# Tuning a minibinder against a Cellulomonas STAS domain protein

The target was a STAS domain-containing protein from Cellulomonas, with this sequence: MPRPRTPAPRPDQHLPAAPTTWSSSAGSVILRPGDRPRLEAAGEVDAALVDPAVIAAVAAASPLGADVDLSRVTFLDARGLRLVLTALDGPGDGGRVLGVVPPAVRTVADAVEVPLTTAAAPAER

The starting design was a 67-residue minibinder: PPSAREARAFFLENPDVLEELERIYRTMPEEEAERRIEERFARMEGFSPEQAEAFLRYLRAVYPRSR

In silico complex, binder last:
Amino acid sequence: MPRPRTPAPRPDQHLPAAPTTWSSSAGSVILRPGDRPRLEAAGEVDAALVDPAVIAAVAAASPLGADVDLSRVTFLDARGLRLVLTALDGPGDGGRVLGVVPPAVRTVADAVEVPLTTAAAPAER
Amino acid sequence: PPSAREARAFFLENPDVLEELERIYRTMPEEEAERRIEERFARMEGFSPEQAEAFLRYLRAVYPRSR
């Protein structure tokens, strides 16, 4: 005798969460969840883009650290730097900055003497 | 210079103060802004003149002034 239909999938069962995007007129941040979370930032990453809820969401999604792609960032203020450090924060090595560190980010990191650990960018987009 | 852990803690633990000082730097004449920022750091427990100077270097790099 034929068997009944398979049960409906249960929620949260190994499905990847959708990316979250925050935007301003001048910049954007994309959080890609997963086993290696990834934060992608572009343009001006500042207090107009990054409110405390953005930082809290990134902290919650990256308890072991996230990889951070800053290659398109053109401006970073203190709020933007806090977002980046929050994303990288984790036990051991935590997360890493992927690929090229642009001049705007390198200037900030050098000025405040904050080292950024870099790694090769993954192939995923 | 601060260790990597101390630098991260400084920025993660002081967001309202550092953002206020950043706004002061952007909105006041450079000499007045730098004086107020140095005075504020001098009143903060657990912060040093080296941290104030590092923050001023950051502000000058990010917000260059016309001369």

The site combined two helical stretches of the target with their flanking loops. One carried Ala78, Leu81 and Leu85 beside Arg79 and Arg82, with Phe75, Asp77 and Asp89 nearby. The other carried Thr107, Val108, Ala111 and Val112, leading into Glu113, Val114 and Pro115. The binder faced them with helices 1 and 3. Below, residues numbered 75 or higher are the target's, and all mutations are in the binder.

Every structure and outcome here was computed by prediction, and none was measured in an assay. Each variant was compared with the template, the best design up to that point.

## Variant 1

Arginine 8 was changed to tryptophan, glutamate 19 to aspartate and alanine 54 to glutamate. Arg8 had formed a salt bridge with target Asp89 and a hydrogen bond to the Leu85 backbone, Glu19 had paired with Arg79, and Ala54 had grazed Ala111.

The variant was predicted to bind more weakly and was dropped. It could not be placed reliably on the target. Disrupted salt bridges or a new charge beside a nonpolar surface could each have contributed.

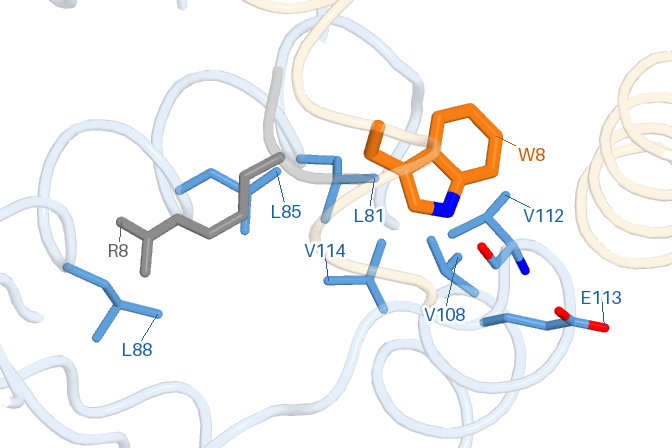
Arginine 8 to tryptophan near target Leu85 and Val114, with the designs superimposed, the old side chain gray, the new one orange and target residues blue. Each close-up shows one of several predicted models, with close polar atoms joined by dashes; the discussion ignores those that don't recur across predictions.

## Variant 2

Glutamate 22, in helix 1, was mutated to leucine. It had lain against target Asp77, despite their like charges, and hydrogen-bonded to the Ala78 backbone.

The modelled interaction got weaker, and the template stayed. No dependable binding mode emerged. Leucine removed the repulsion but could not accept a hydrogen bond, suggesting that the bond was worth more than the repulsion cost.

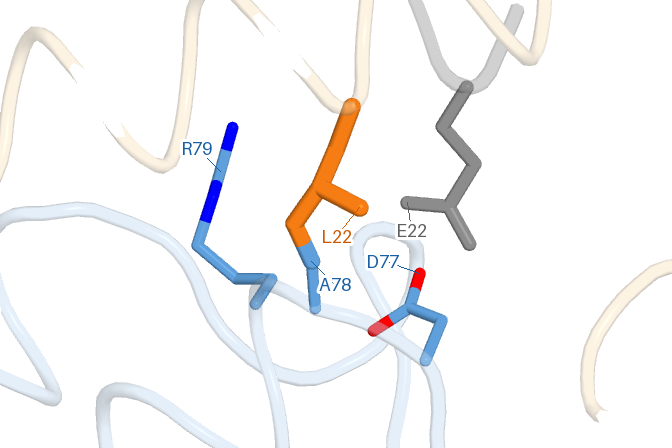
Glutamate 22 to leucine beside target Asp77, Ala78 and Arg79.

## Variant 3

Arginine 8 and glutamate 19 were each changed to asparagine, and alanine 61 to leucine. The charged residues had paired with target Asp89 and Arg79, respectively, while Ala61 in helix 3 had brushed Thr107.

This combination was expected to reduce affinity and was set aside. Its position on the target was uncertain. Short, neutral asparagine cannot make salt bridges, though crowding by Leu61 was another possible cause.

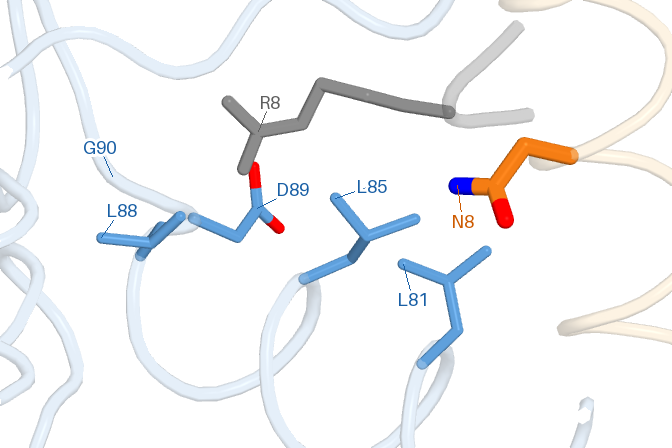
Arginine 8 to asparagine near target Leu85 and Asp89, with the designs superimposed.

## Variant 4

Tyrosine 58, in helix 3, was mutated to isoleucine. It had packed against target Val108, Ala111 and Val112 and hydrogen-bonded to the Ala78 backbone.

The result was expected to be a weaker binder and was not kept. The prediction gave no trustworthy arrangement of the chains. Isoleucine, short and branched near the backbone, probably could not fill the space of an aromatic ring.

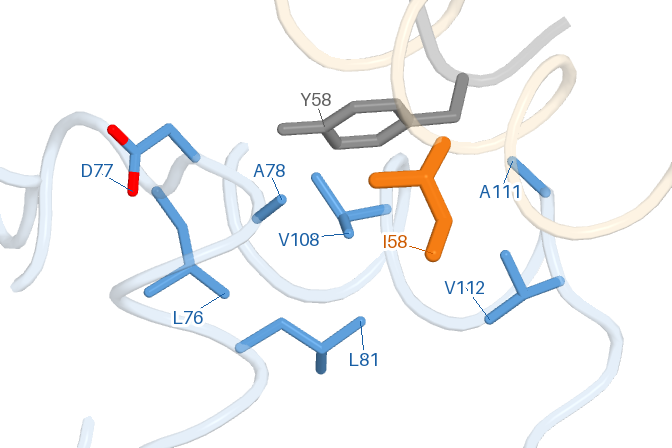
Tyrosine 58 to isoleucine among target Ala78, Leu81, Val108 and Val112.

## Variant 5

Alanine 4, which rested on target Pro115 from the start of helix 1, was changed to valine.

Predicted affinity was essentially unchanged, so the template stayed. Val4 touched the same proline and nothing new, suggesting that this edge of the site accepted extra bulk without rewarding it.

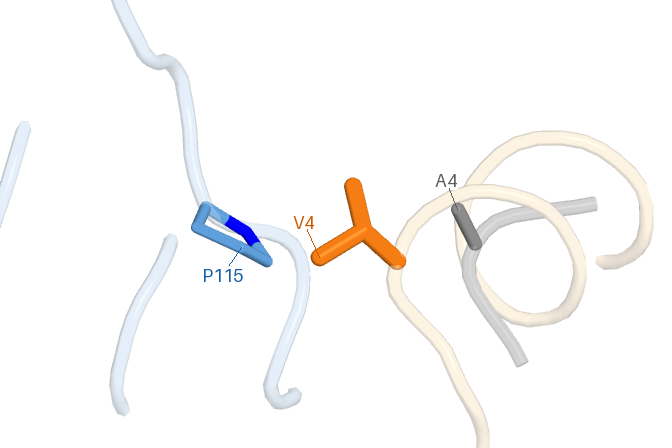
Alanine 4 to valine beside target Pro115.

## Variant 6

Tyrosine 58 was mutated to phenylalanine, removing only the hydroxyl group. The tyrosine had reached the target's Ala78 backbone while lying against Val108, Ala111 and Val112.

The modelled interaction got much stronger, and this variant became the template. Phe58 gave up the hydrogen bond but packed against Asp77, Ala78, Leu81, Val108 and Val112. Elsewhere, binder Arg5 bonded to the Gly92 backbone, Phe11 reached Leu85 and Arg57 met Ala111. The plain ring probably settled better between the target's helices, with no polar group to bury.

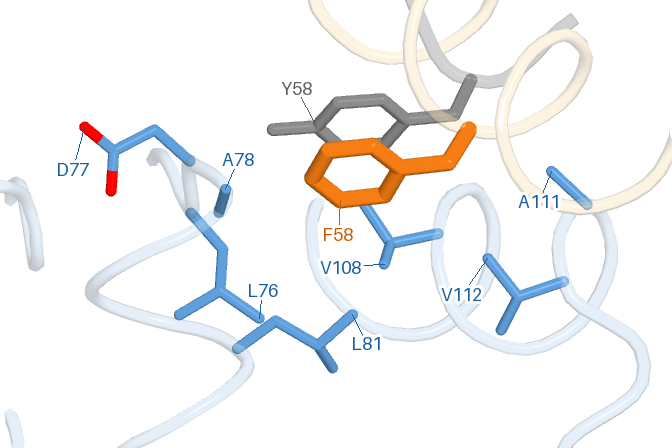
Tyrosine 58 to phenylalanine among target Ala78, Leu81, Val108 and Val112.

## Variant 7

Alanine 4 was changed to phenylalanine, glutamate 19 to glutamine and alanine 61 to isoleucine. Ala4 had touched target Pro115, Glu19 had by now paired with both Arg79 and Arg82, and Ala61 had skimmed Thr107 and Ala111.

Together these were computed to be strongly unfavorable and were discarded. The binder's placement became doubtful. Glutamine kept the length of glutamate without its charge, a plausible cost, but either enlarged alanine might also have interfered.

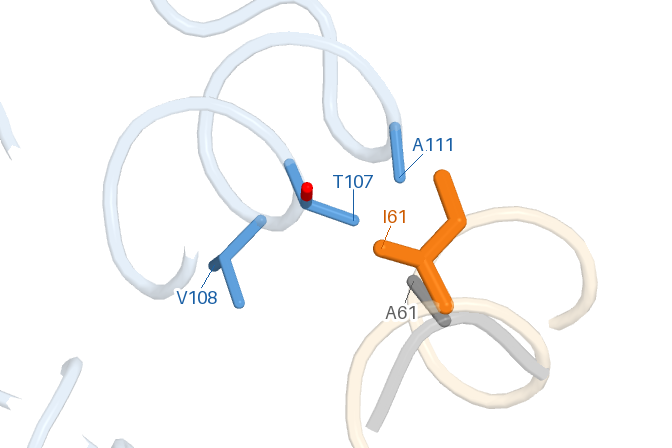
Alanine 61 to isoleucine near target Thr107, Val108 and Ala111, with the designs superimposed.

## Variant 8

Glutamate 19 was mutated to histidine, and arginine 57 and valine 62 each to glutamate. Glu19 had paired with target Arg79 and Arg82. Arg57 had bonded to the Ala111 backbone and formed a salt bridge with Glu113, and Val62 had touched Phe75.

Binding was predicted to be far weaker, and the template stayed. No well-defined complex was found. Besides removing salt bridges, the mutations put negative charges near Glu113 and Asp77, so repulsion may have added to the loss.

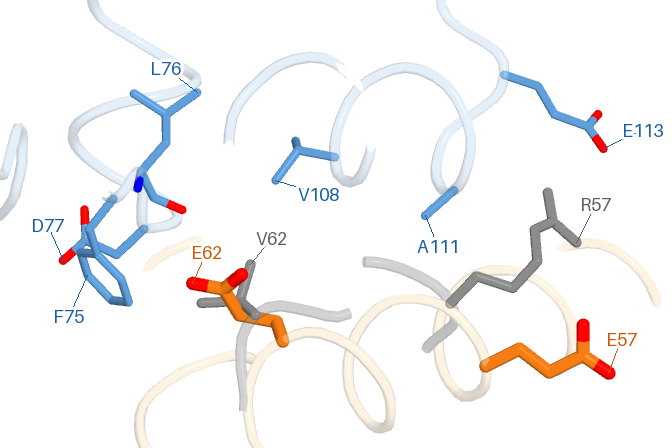
Valine 62 and arginine 57 to glutamate near target Phe75, Asp77 and Glu113, with the designs superimposed.

## Variant 9

Valine 62, which leaned on target Phe75 from the end of helix 3, was changed to alanine.

The variant was expected to be a much weaker binder and was dropped. Ala62 still touched Phe75, but binder Arg57 lost its hold on Ala111 and Glu113. In this template, the smaller side chain may have let helix 3 shift.

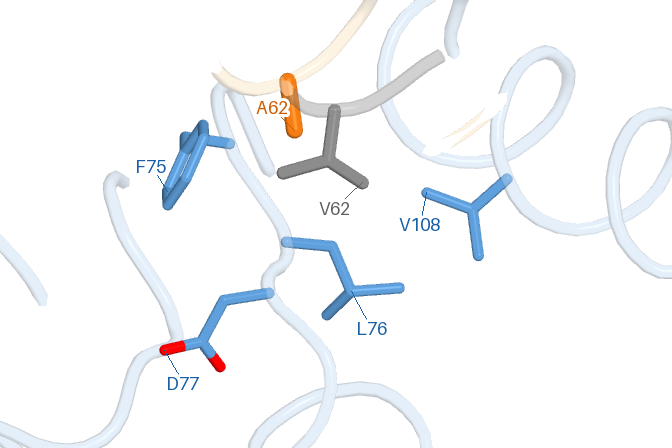
Valine 62 to alanine near target Phe75, Leu76 and Val108.

## Variant 10

Proline 1, at the binder's amino terminus, was mutated to serine. It had made no lasting contact with the target.

The variant was predicted to bind more tightly and became the template. Ser1 also stayed clear of the target, so the contacts did not explain the gain.

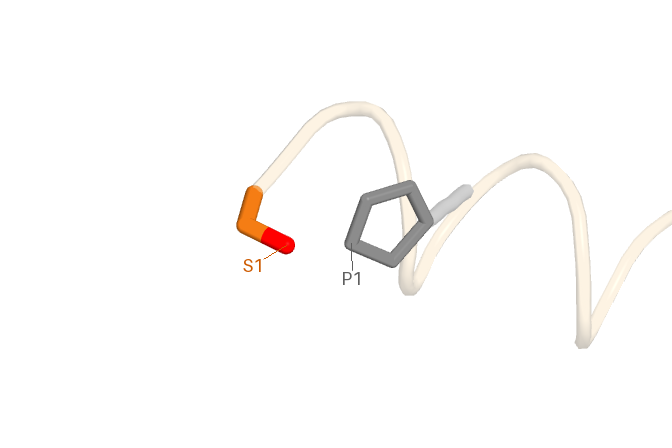
Proline 1 to serine, with the designs superimposed and no target residue close enough to draw.

## Variant 11

Arginine 5 was changed to glutamate, arginine 8 to methionine and phenylalanine 58 to tryptophan. Arg5 had bonded to the target's Gly92 backbone, Arg8 now lay against Leu85 and Val114, and Phe58 had sat between the target's helices.

The modelled interaction got much weaker, and the mutations were abandoned. The binder had no convincing placement. Tryptophan may have been too large for the pocket, although losing the arginines could equally have been responsible.

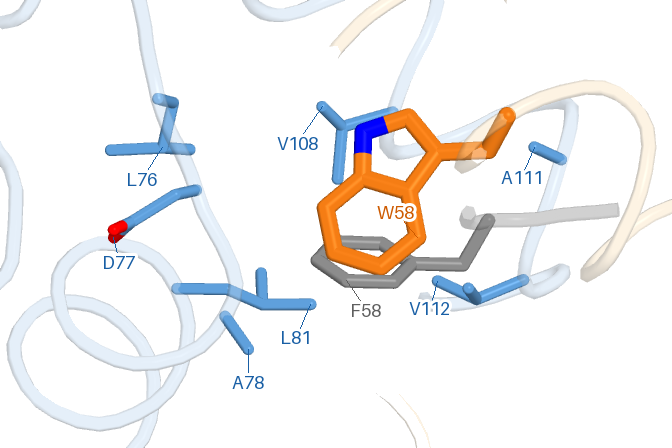
Phenylalanine 58 to tryptophan among target Ala78, Leu81, Val108 and Val112.

## Variant 12

Proline 2 was mutated to leucine, phenylalanine 11 to isoleucine and alanine 52 to isoleucine. Only Phe11, in helix 1, had steadily touched the target, at Leu81, Leu85 and Val112.

The set was expected to enhance affinity and was carried forward. Ile11 packed against Leu81, Arg82 and Leu85, the Leu2 backbone hydrogen-bonded to Glu113, and Ile52 made no steady contact. Binder Ala7 and Ala54 also settled onto Val114 and Val112, respectively. A smaller residue at 11 may have allowed a closer approach, and replacing proline freed a backbone NH, but neither was tested alone.

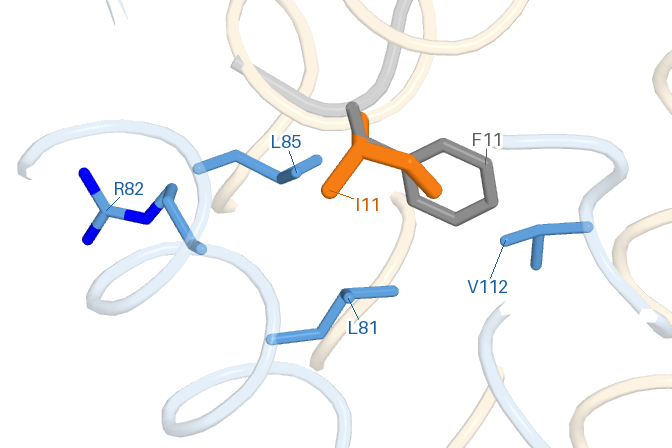
Phenylalanine 11 to isoleucine against target Leu81, Arg82, Leu85 and Val112.

## Variant 13

Leucine 2 was changed to methionine, leucine 12 to phenylalanine and valine 62 to isoleucine. Leu2 had bonded to target Glu113 through its backbone, Leu12 had covered Leu85, Thr86 and Asp89, and Val62 had touched Phe75.

Although chemically conservative, these mutations were computed to be highly unfavorable and were not kept. The geometry of the complex was left unresolved. Added bulk at 12 or 62 may have disturbed a close fit.

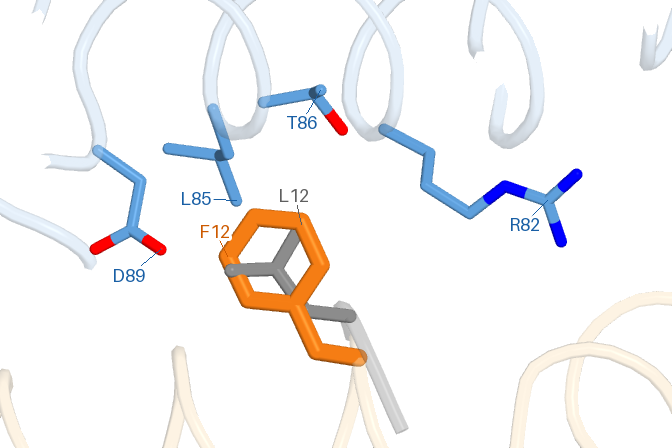
Leucine 12 to phenylalanine near target Arg82, Leu85, Thr86 and Asp89.

## Variant 14

Glutamate 45, in a binder loop with no persistent target contact, was mutated to glycine.

Predicted binding was far weaker, so the template stayed. Gly45 remained away from the target, while binder Arg8 gained a salt bridge with Asp89 and Leu12 lost Thr86. These small shifts did not account for so large an effect.

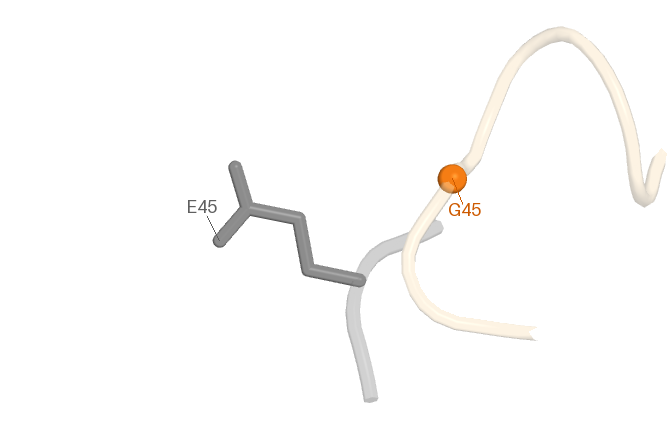
Glutamate 45 to glycine, with no target residue close enough to draw.

## Variant 15

Alanine 4 was changed to proline, proline 15 to glycine and valine 62 to alanine. They had packed against target Pro115, Arg82 and Phe75, respectively.

The variant was expected to be a stronger binder and replaced the template. Pro4 kept the Pro115 contact, Gly15 only grazed Arg82, and Ala62 lightly touched Phe75, Leu76 and Val108. Binder Ala61 now packed against Val108. Smaller side chains may have let the helices reseat, but no mutation could be credited individually. Alanine 62 had been strongly unfavorable in the prediction for variant 9, so its effect apparently depended on the surrounding sequence.

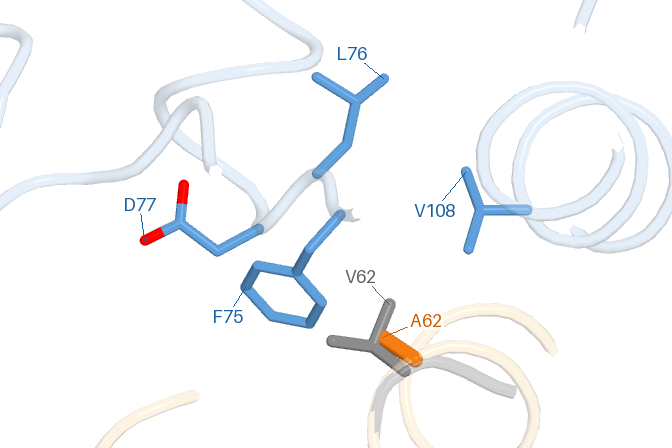
Valine 62 to alanine near target Phe75, Leu76 and Val108.

## Variant 16

Glutamate 22 was mutated to arginine, reversing its charge. It had still been hydrogen-bonded to the target's Ala78 backbone, close to Asp77.

This was expected to reduce affinity sharply and was rejected. No reliable docking arrangement appeared. Arginine might have complemented Asp77, but it would also have approached Arg79. Like leucine, it lacked a side-chain acceptor for the backbone hydrogen bond, which probably explained both results.

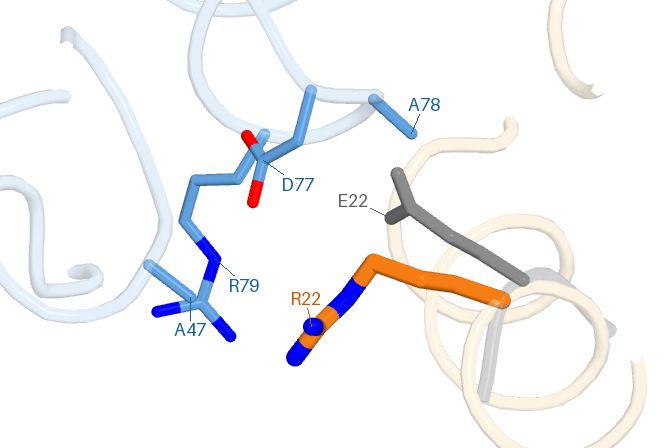
Glutamate 22 to arginine near target Asp77, Ala78 and Arg79, with the designs superimposed.

## Variant 17

Alanine 7, in helix 1, was changed to lysine. Its methyl group had rested on target Val114.

The modelled interaction got weaker, and the template stayed. Lys7 formed a salt bridge with Glu113, and binder Arg8 and Leu18 gained contacts with Leu85 and Ala78. However, Leu2 lost its bond to Glu113, Ile11 left Arg82 and Ala54 left Val112. The long side chain seemed to gain its ion pair at the expense of the existing fit.

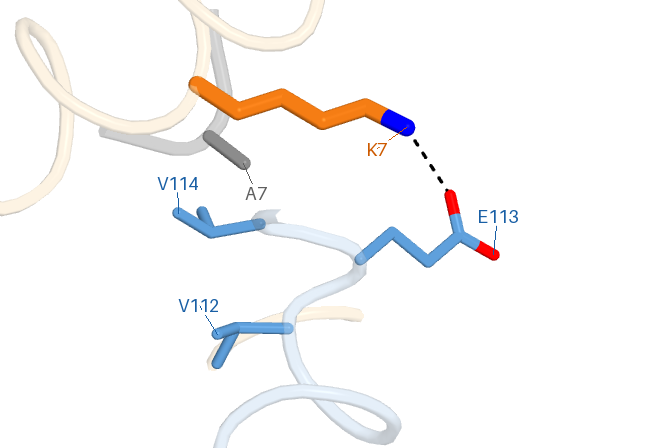
Alanine 7 to lysine near target Val112, Glu113 and Val114.

## Variant 18

Alanine 54 was mutated to glycine, alanine 61 to proline and tyrosine 63 to leucine. Ala54 had packed against target Val112, Ala61 against Thr107 and Val108, and Tyr63, just beyond helix 3, against Phe75.

The variant was predicted to bind much more weakly and was discarded. None of the new residues held a steady contact. Binder Arg8 and Leu18 gained packing, but Leu2, Ala7 and Ile11 lost contact with Glu113, Val114 and Leu81, respectively. Glycine and proline may have destabilized helix 3, and losing the aromatic contact may have added to the cost.

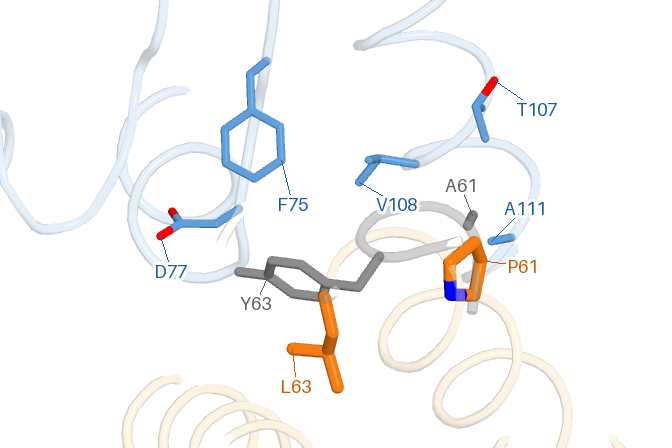
Alanine 61 to proline and tyrosine 63 to leucine near target Phe75, Thr107 and Val108.

## Variant 19

Alanine 7 and glutamate 45 were each changed to glycine, and serine 66 to proline. Ala7 had packed against target Val114, while the other two lay in loops without steady target contacts.

The combination was computed to be about neutral, and the template stayed. Gly7 only brushed Val112 and Val114, binder Ala54 lost Val112, and Gly45 and Pro66 remained uninvolved. The large predicted penalty of variant 14 did not recur, for reasons the contacts did not reveal.

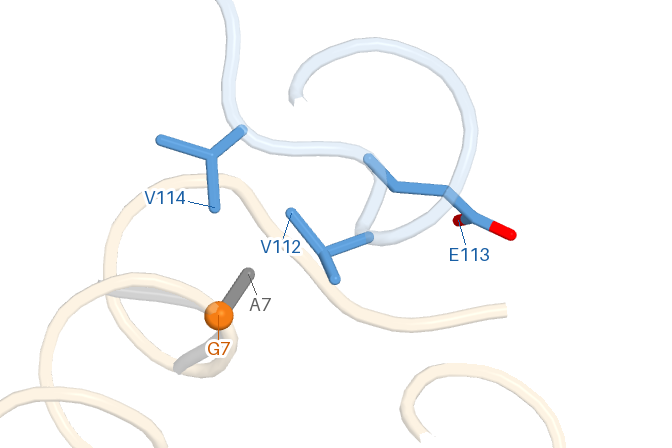
Alanine 7 to glycine near target Val112, Glu113 and Val114.

## The resulting design

Variant 15 was the best overall, with this sequence: SLSPREARAFILENGDVLEELERIYRTMPEEEAERRIEERFARMEGFSPEQIEAFLRFLRAAYPRSR

It carried Ser1, Leu2, Pro4, Ile11, Gly15, Ile52, Phe58 and Ala62. Its interface was modelled with confidence, and it was predicted to bind far more tightly than the starting design.

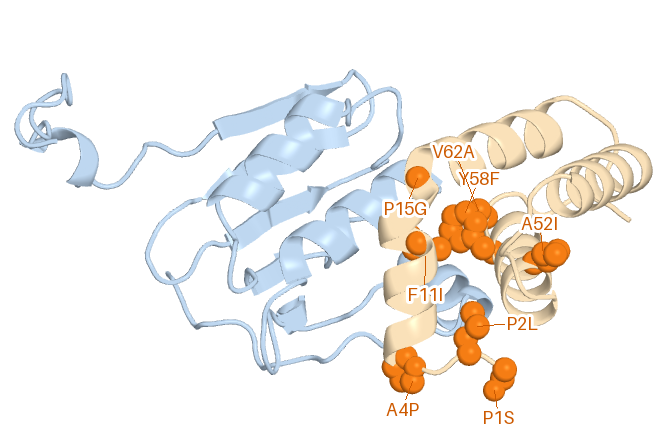
The whole final complex, with the target pale blue, the binder pale orange and side chains that differ from the start as orange spheres.

## What this target wants from a binder

The predictions favored a nonpolar center built on phenylalanine at binder position 58, against target Ala78, Leu81, Val108 and Val112. It outperformed tyrosine, which in turn outperformed isoleucine. Aliphatic Ile11 and Leu12 covered the surface around Leu85, and Tyr63 met Phe75. Small residues at 7, 54 and 61 suited the close approach to Val114, Val112 and Val108.

Around that center, the predictions favored glutamate at 22 for the Ala78 backbone, despite nearby Asp77. The best design also kept Glu19 against Arg79 and Arg82, and Arg57 against Ala111 and Glu113. Every variant replacing either was predicted to bind more weakly, though always with other mutations present.

The computed results argued against leucine or arginine at 22 and lysine at 7. With less certainty, they argued against larger rings at 12 or 58 and helix-breaking residues in helix 3. Positions 45 and 62 gave different results in different backgrounds, so mutations there need to be judged afresh in each template.